# Fitting a minibinder to an alanine-rich helix

How does a protein grip a surface whose side chains offer so little to hold? This site on 2-oxo-4-hydroxy-4-carboxy-5-ureidoimidazoline decarboxylase centers on a helix rich in alanine, bordered by larger hydrophobic residues and charged groups. A binder has to cover the low, nonpolar middle while accommodating the charges around it.

The target sequence: MPAQTRAESPCPTLPGSLTPTTLERFNTDPAEDVERALLACLRSLRWARRLTDHRPYPDLDSLLAAADEAAYDLAPADLSEALAAEALPALPDGVYSAAHMALGAAHAAYESRFGHVFVICVDHTSPNEALNQVLTGIRSRLTNDPEEERVVAAEELRRLAGQRLASYVRDAGPQHSAAPPRGATSHI

The starting design, a 64-residue minibinder: MSLWELLRRVRKLSSESFIEKLERLLDAFEESMSSRSEDEAERKLERFLEELERLIEEEERRRR

The two are predicted to dock like this:
């Protein structure tokens, strides 16, 4: 089993140690390397191995559809393990705003009530919109019944894994002078 | 109170009463972020932090 290393990233969409690749490389790289990268998208060995074993994929849409289906088919135990492996990003030192305190309290309470970190796949048109989506989402879900929240969290994790995979595998590969992809908050 | 101290303290709290009170406090915080003036926003943010600490202390006392 791969180490429990999950990269923390300045890019909210892509874990910090994961460098984007092309579909051609994804299809032909050694299985061990591909599985390692997939585990950074979703911490499930079953999910990672299923995707690796069904290579090659004819296009990115086919890969993403297979990834979504594989995540949807995971057993509850696999989903619980994947949720438990999600972690909050490292927080900066220094002075914190009231927004940081509000999110911190909400996250801590959520973890205490549900036993895993809060997971949400947000639209990232701007940082302020992402922050608002996270705050509203965690507040509204904080009072869910545990069974209902398990379903919602699993759906959000599945969407987040797809978003991470789409950021990892690109048609053209990374551009060293291009602006980085706009990220989603993976866990706050 | 530091953010790390906040996280440590709240992670041990899970009563329905605490969760409901926290949800309402967060709702009020969200409304204050659309405030009409900088002075009003600052006062509401300070009040939010004070109420958050008070809520945490109250719940900690209930648990002993």
């Amino acid at each position: 089993m791969p180490a429990q290393t999950r990269a923390e990233s300045p890019c909210p969409t892509l874990p910090g140690s994961l460098t984007p690749t092309t579909l051609e490389r994804f299809n032909t790289d050694p299985a061990e390397d591909v599985e390692r990268a997939l585990l950074a998208c979703l911490r499930s060995l079953r999910w990672a191995r299923r995707l690796t074993d069904h290579r090659p994929y004819p296009d990115l849409d086919s890969l993403l559809a297979a990834a979504d289906e594989a995540a949807y088919d995971l057993a509850p135990a696999d989903l619980s393990e994947a949720l438990a492996a999600e972690a909050l990003p490292a927080l900066p030192d220094g002075v914190y705003s009231a927004a940081h305190m509000a999110l911190g309290a909400a996250h801590a309470a959520y973890e205490s009530r549900f036993g895993h970190v809060f997971v949400i796949c947000v639209d990232h048109t701007s940082p302020n919109e992402a922050l608002n989506q996270v705050l509203t989402g965690i507040r509204s879900r904080l009072t869910n019944d545990p069974e209902e929240e398990r379903v919602v969290a699993a759906e959000e994790l599945r969407r987040l894994a797809g978003q991470r995979l789409a950021s990892y595998v690109r048609d053209a590969g990374p551009q060293h002078s291009a602006a980085p992809p706009r990220g989603a908050t993976s866990h706050i | 109170m530091s953010l790390w101290e906040l996280l440590r303290r709240v992670r041990k709290l899970s009563s329905e009463s605490f969760i409901e009170k926290l949800e309402r406090l967060l709702d009020a915080f969200e409304e204050s972020m659309s405030s009409r003036s900088e002075d009003e926003a600052e006062r509401k943010l300070e009040r939010f932090l004070e109420e958050l600490e008070r809520l945490i202390e109250e719940e900690e006392r209930r648990r002993r």

The binder's first helix runs from target Leu91 toward Glu111 and Ser112, its second reaches target Arg113, Arg139 and Leu142, and its third helps cover target Ala98 through Ala105. Each trial edits the parent, meaning the best binder design so far. All structures and outcomes are computed predictions, judged at the interface rather than measured.

## The second helix and the nonpolar middle

Trial 1 makes the edit E30Y, and predicted binding is greatly reduced. Binder Glu30 lies against target Leu135, hydrogen-bonds to Thr136 and forms a salt bridge with Arg139. With tyrosine, the binder cannot be placed reliably, plausibly because a neutral ring cannot replace the carboxylate in that polar network.

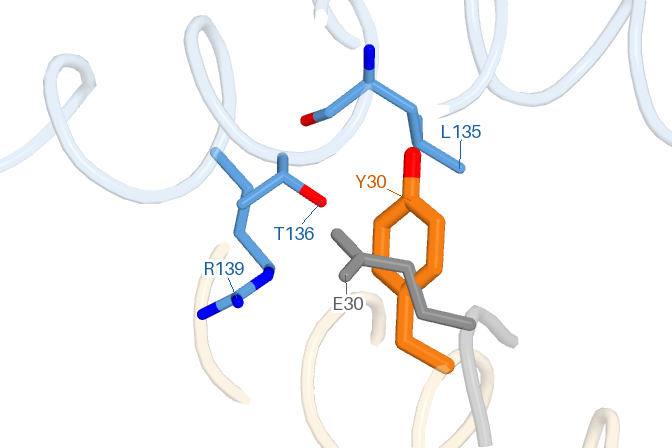
E30Y laid onto the parent's pose, with the old side chain gray, the new one orange, and target Leu135, Thr136 and Arg139 blue. Each close-up shows one of several predicted models, with close polar atoms joined by dashes; the description keeps to bonds found in a majority of the models.

In trial 2, L22V comes out far behind in the prediction. Binder Leu22 spans target Ala105 and Leu142, whereas the valine variant has no dependable bound arrangement. Valine is shorter and less suited to helices, and either property could matter.

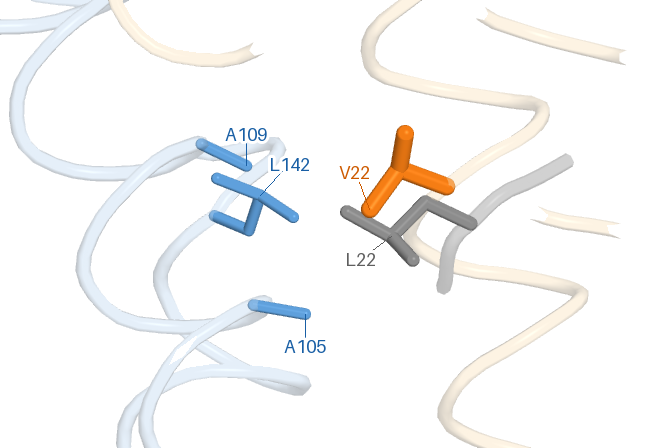
L22V beside target Ala105, Ala109 and Leu142.

F29V, in trial 3, is predicted to be harmful. The ring of binder Phe29 covers target Ala98, Ala99, Ala102 and Leu135. Valine keeps only Ala102 and Leu135, and binder Glu16 loses its salt bridge to target Arg113. Because alanines project so little, the binder probably has to supply the reach.

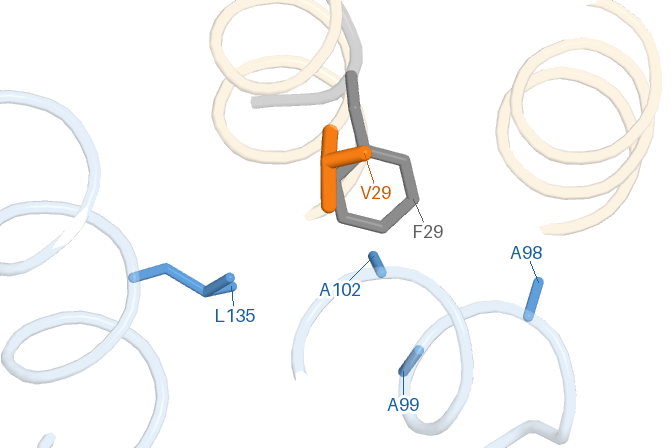
F29V with target Ala98, Ala99, Ala102 and Leu135.

## Around the first turn and the charged borders

Trial 4, V10I, is inferior by the score. Binder Val10 rests against target Ala108 and Ala109. Isoleucine adds just one carbon, yet leaves the binder's placement uncertain, which suggests little spare room.

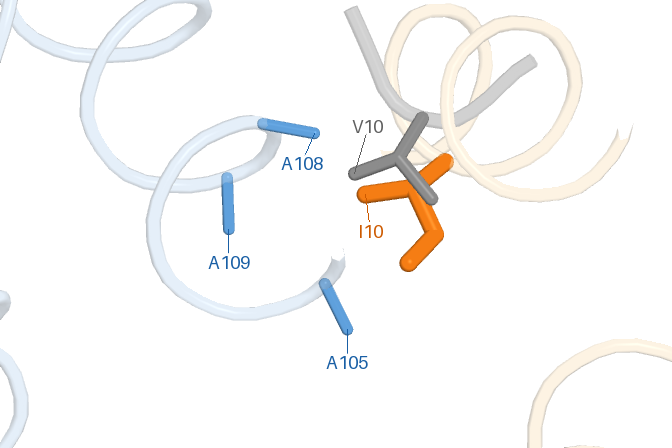
V10I near target Ala105, Ala108 and Ala109.

With R11Q in trial 5, predicted binding is sharply reduced. Binder Arg11 touches target Ala108, pairs with Glu111 and makes a backbone hydrogen bond to Ser112. The glutamine variant yields no trustworthy complex, perhaps because a shorter, neutral side chain cannot sustain the salt bridge.

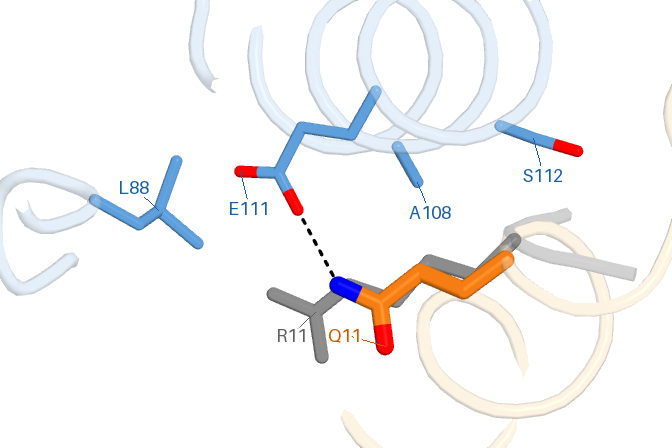
R11Q with target Leu88, Ala108, Glu111 and Ser112.

Trial 6 introduces F18Y, which is predicted to be very harmful. Binder Phe18 only grazes target Ala109, and the variant's docking is unresolved. So slight a contact does not explain the result, though the added hydroxyl might disturb the binder's own packing.

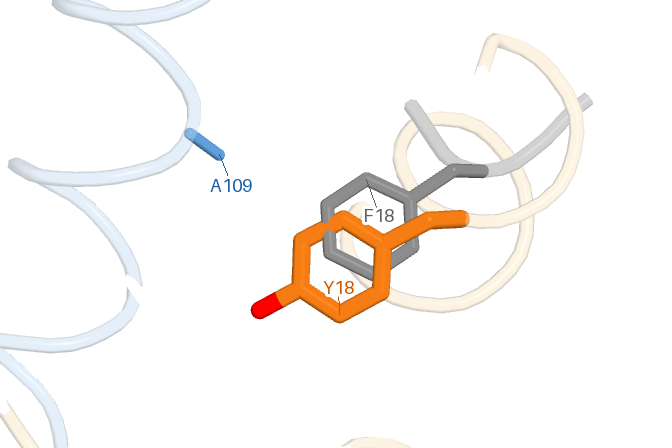
F18Y beside target Ala109.

E23Y comes out behind in the prediction in trial 7. Binder Glu23 lies against target Arg139 and Thr143, forming a salt bridge with the arginine. Tyrosine gives no reliable placement. It removes the charge, but the cost could also come from fitting a bulky ring at this polar edge.

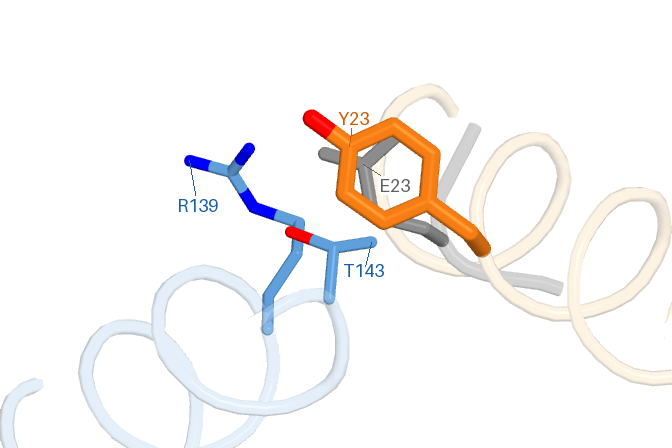
E23Y with target Arg139 and Thr143.

In trial 8, K12W is far inferior by the score. Binder Lys12 has no lasting contact with the target, and the tryptophan variant cannot be positioned with confidence. The contacts leave this loss unexplained.

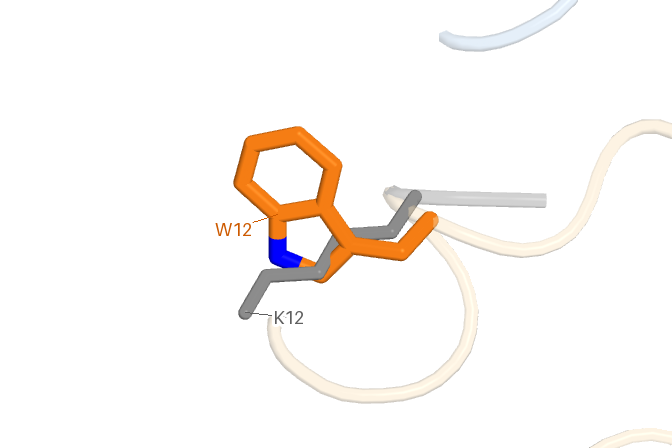
K12W, with no target residue close enough to be drawn.

Trial 9 reverses a charge with R11E, and predicted binding is greatly reduced. Where binder Arg11 pairs with target Glu111, glutamate would bring like charges together, and no convincing complex emerges. Since neutral glutamine also fares badly, losing the arginine may be enough without any repulsion.

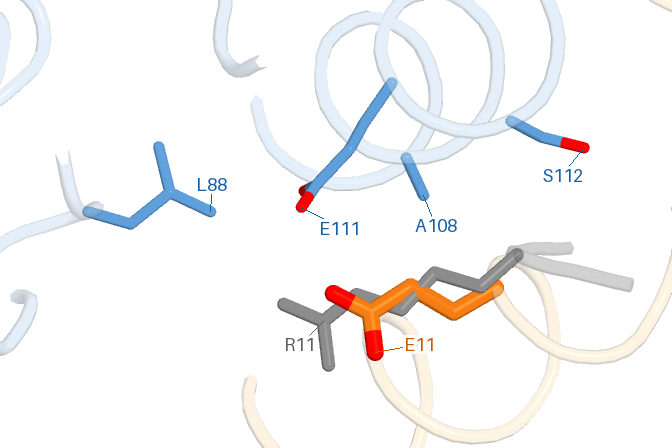
R11E near target Leu88, Ala108, Glu111 and Ser112.

## Along the target's alanine-rich helix

L6Q, in trial 10, falls far behind in the prediction. Binder Leu6 nestles against target Met101 and Ala105, while the variant's position is uncertain. Glutamine has a similar size, but its amide would probably give up water here without finding hydrogen-bond partners.

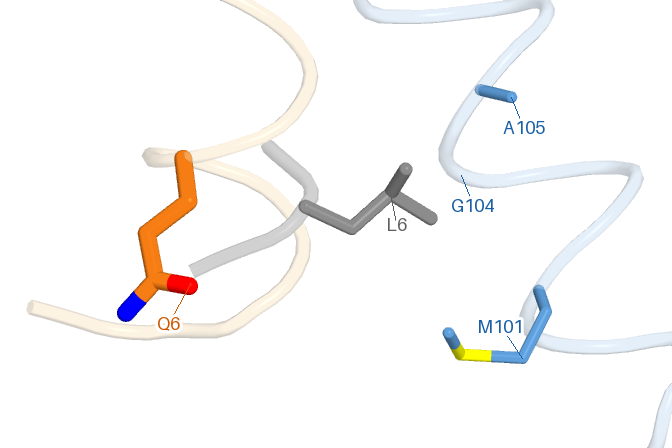
L6Q laid onto the parent's pose, with target Met101, Gly104 and Ala105.

Trial 11, F29S, is predicted to be severely harmful. Serine removes the ring covering target Ala98, Ala99, Ala102 and Leu135, and no clear binding mode remains. Together with valine's milder loss, this suggests that binder position 29 needs ample hydrophobic surface.

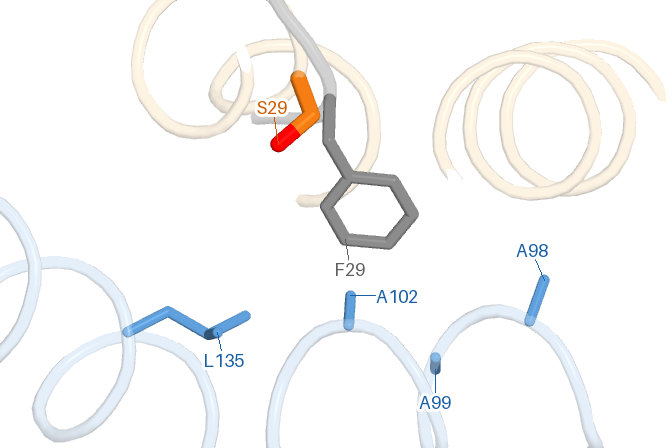
F29S with target Ala98, Ala99, Ala102 and Leu135.

For K12F in trial 12, predicted binding is much reduced. Binder Lys12 has no steady target contact to lose, yet the variant's placement is doubtful. Both aromatic replacements may upset the end of the binder's first helix, although the contacts cannot establish that.

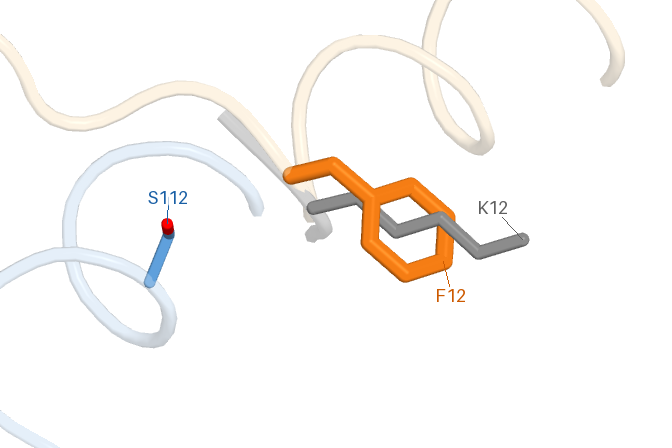
K12F near target Ser112.

Trial 13 makes V10W, which is far inferior by the score. A large indole replaces the compact valine against target Ala108 and Ala109, and the complex becomes ill-defined. Crowding would fit both this result and the smaller loss with isoleucine. The starting design is still the parent.

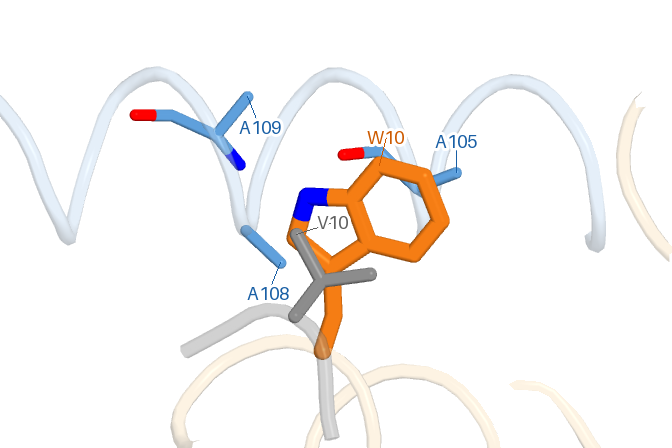
V10W beside target Ala105, Ala108 and Ala109.

## Between target Arg113 and Thr143

In trial 14, I19F comes out far ahead in the prediction. Binder Ile19 touches only target Leu142, whereas phenylalanine also reaches Ala109 and Arg113. The ring seems to bridge the two target helices, offering a flat face to an alanine methyl group and the long arginine side chain. Although binder Leu22 loses contact with target Ala105, I19F is carried forward in the new parent.

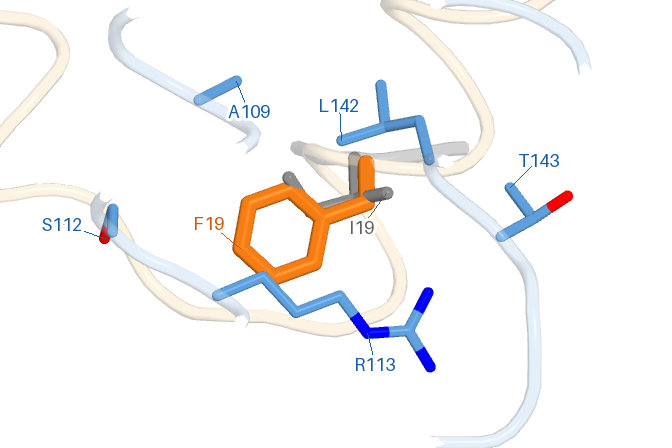
I19F among target Ala109, Ser112, Arg113, Leu142 and Thr143.

Trial 15 adds E23K, and predicted binding is essentially unchanged. Lysine keeps the contact with target Thr143 but gives up Arg139, salt bridge included. Binder Leu22 regains target Ala105, while binder Arg11 loses its backbone hydrogen bond to target Ser112 and binder Glu30 parts from target Leu135. The salt bridge at position 23 thus appears dispensable in this parent. The edit is not kept.

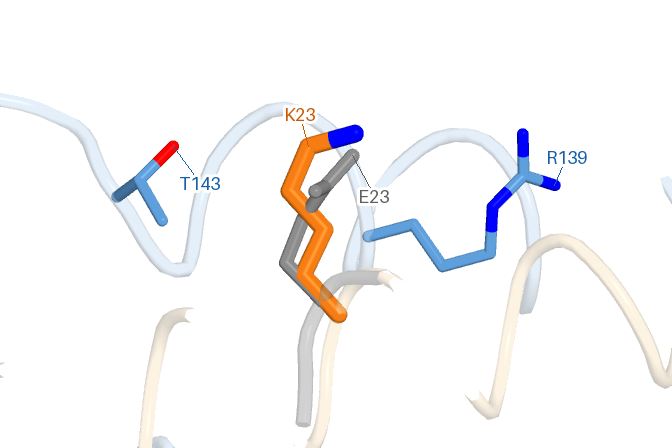
E23K with target Arg139 and Thr143.

## The face of the binder's first helix

V10I returns in trial 16, now alongside binder Phe19, and is predicted to be harmful. Isoleucine adds target Ala105 to valine's Ala108 and Ala109, and binder Trp4 gains target Leu91. However, binder Leu6 loses target Met101 and Ala105, and binder Leu49 loses target Ala98. The extra bulk may prop other side chains away from the surface.

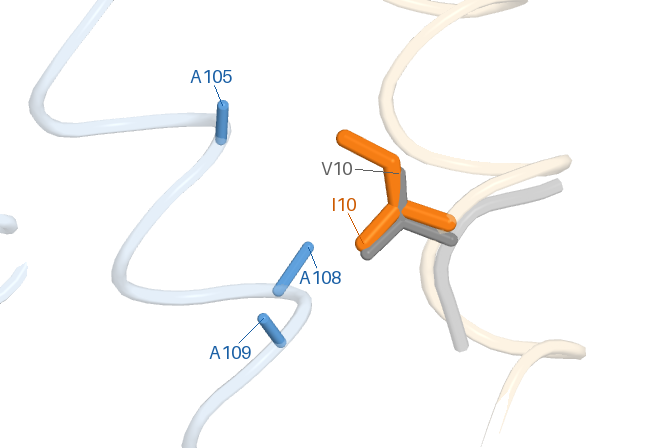
V10I with target Ala105, Ala108 and Ala109.

With L3Y in trial 17, predicted binding is improved. In this parent, binder Leu3 touches target Leu91 and Met101. Tyrosine retains both and extends to Tyr96 and Gly104. Glycine leaves the helix backbone exposed, which probably suits a flat ring. L3Y joins I19F in the parent.

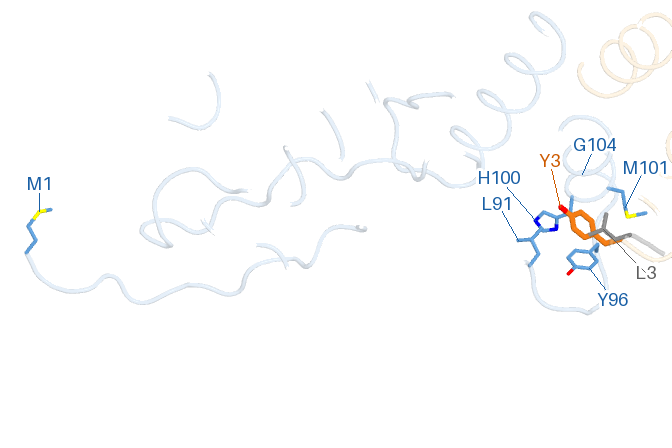
L3Y among target Met1, Leu91, Tyr96, His100, Met101 and Gly104.

## The center, beside target Leu142

Trial 18, L22F, is predicted to be harmless, about level with the parent. Binder Leu22 touches only target Leu142, and phenylalanine adds Ala105, Ala106 and Ala109. Binder Met33, Leu45 and Leu49 also gain target Asn132, Ala99 and Ala102, respectively. In exchange, binder Arg11 and Leu26 lose target Ala108 and Ala106, respectively, and binder Leu13 loses its backbone hydrogen bond to target Ser112. Gains and losses appear to cancel, and the parent keeps leucine.

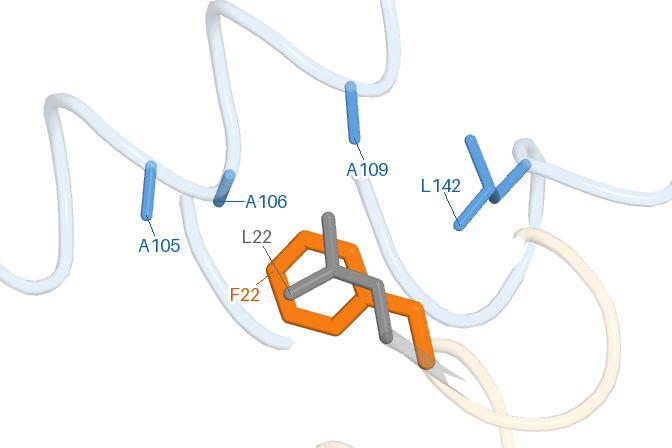
L22F with target Ala105, Ala106, Ala109 and Leu142.

## The whole interface

The best design carries L3Y and I19F. It comes out far ahead of the start, with a confidently predicted interface.

Its sequence: MSYWELLRRVRKLSSESFFEKLERLLDAFEESMSSRSEDEAERKLERFLEELERLIEEEERRRR

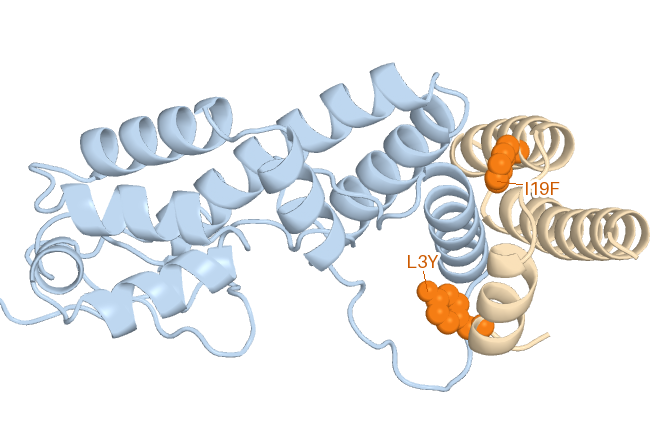
The final complex, with the target pale blue, the binder pale orange, and the side chains changed by L3Y and I19F as orange spheres.

The predictions favor aromatic rings where the binder has room to spread over small target residues: Tyr3 by target Gly104, Phe19 between target Ala109 and Leu142, and Phe29 over target Ala98, Ala99 and Ala102. Elsewhere in the binder, they favor a nonpolar Leu6, a compact Val10, and leucine or phenylalanine at position 22. At the borders, they favor binder Arg11 paired with target Glu111 and binder Glu30 paired with target Thr136 and Arg139. Binder position 23 accepts either charge, at least alongside Phe19.

The predictions argue against shrinking binder positions 22 or 29, enlarging position 10, making position 6 polar, or replacing Arg11 or Glu30. Rings are no general remedy, since tyrosine at 18 or 23 and aromatics at 12 are all disfavored. Added bulk seems to help when it reaches new target surface while leaving most of the interface seated.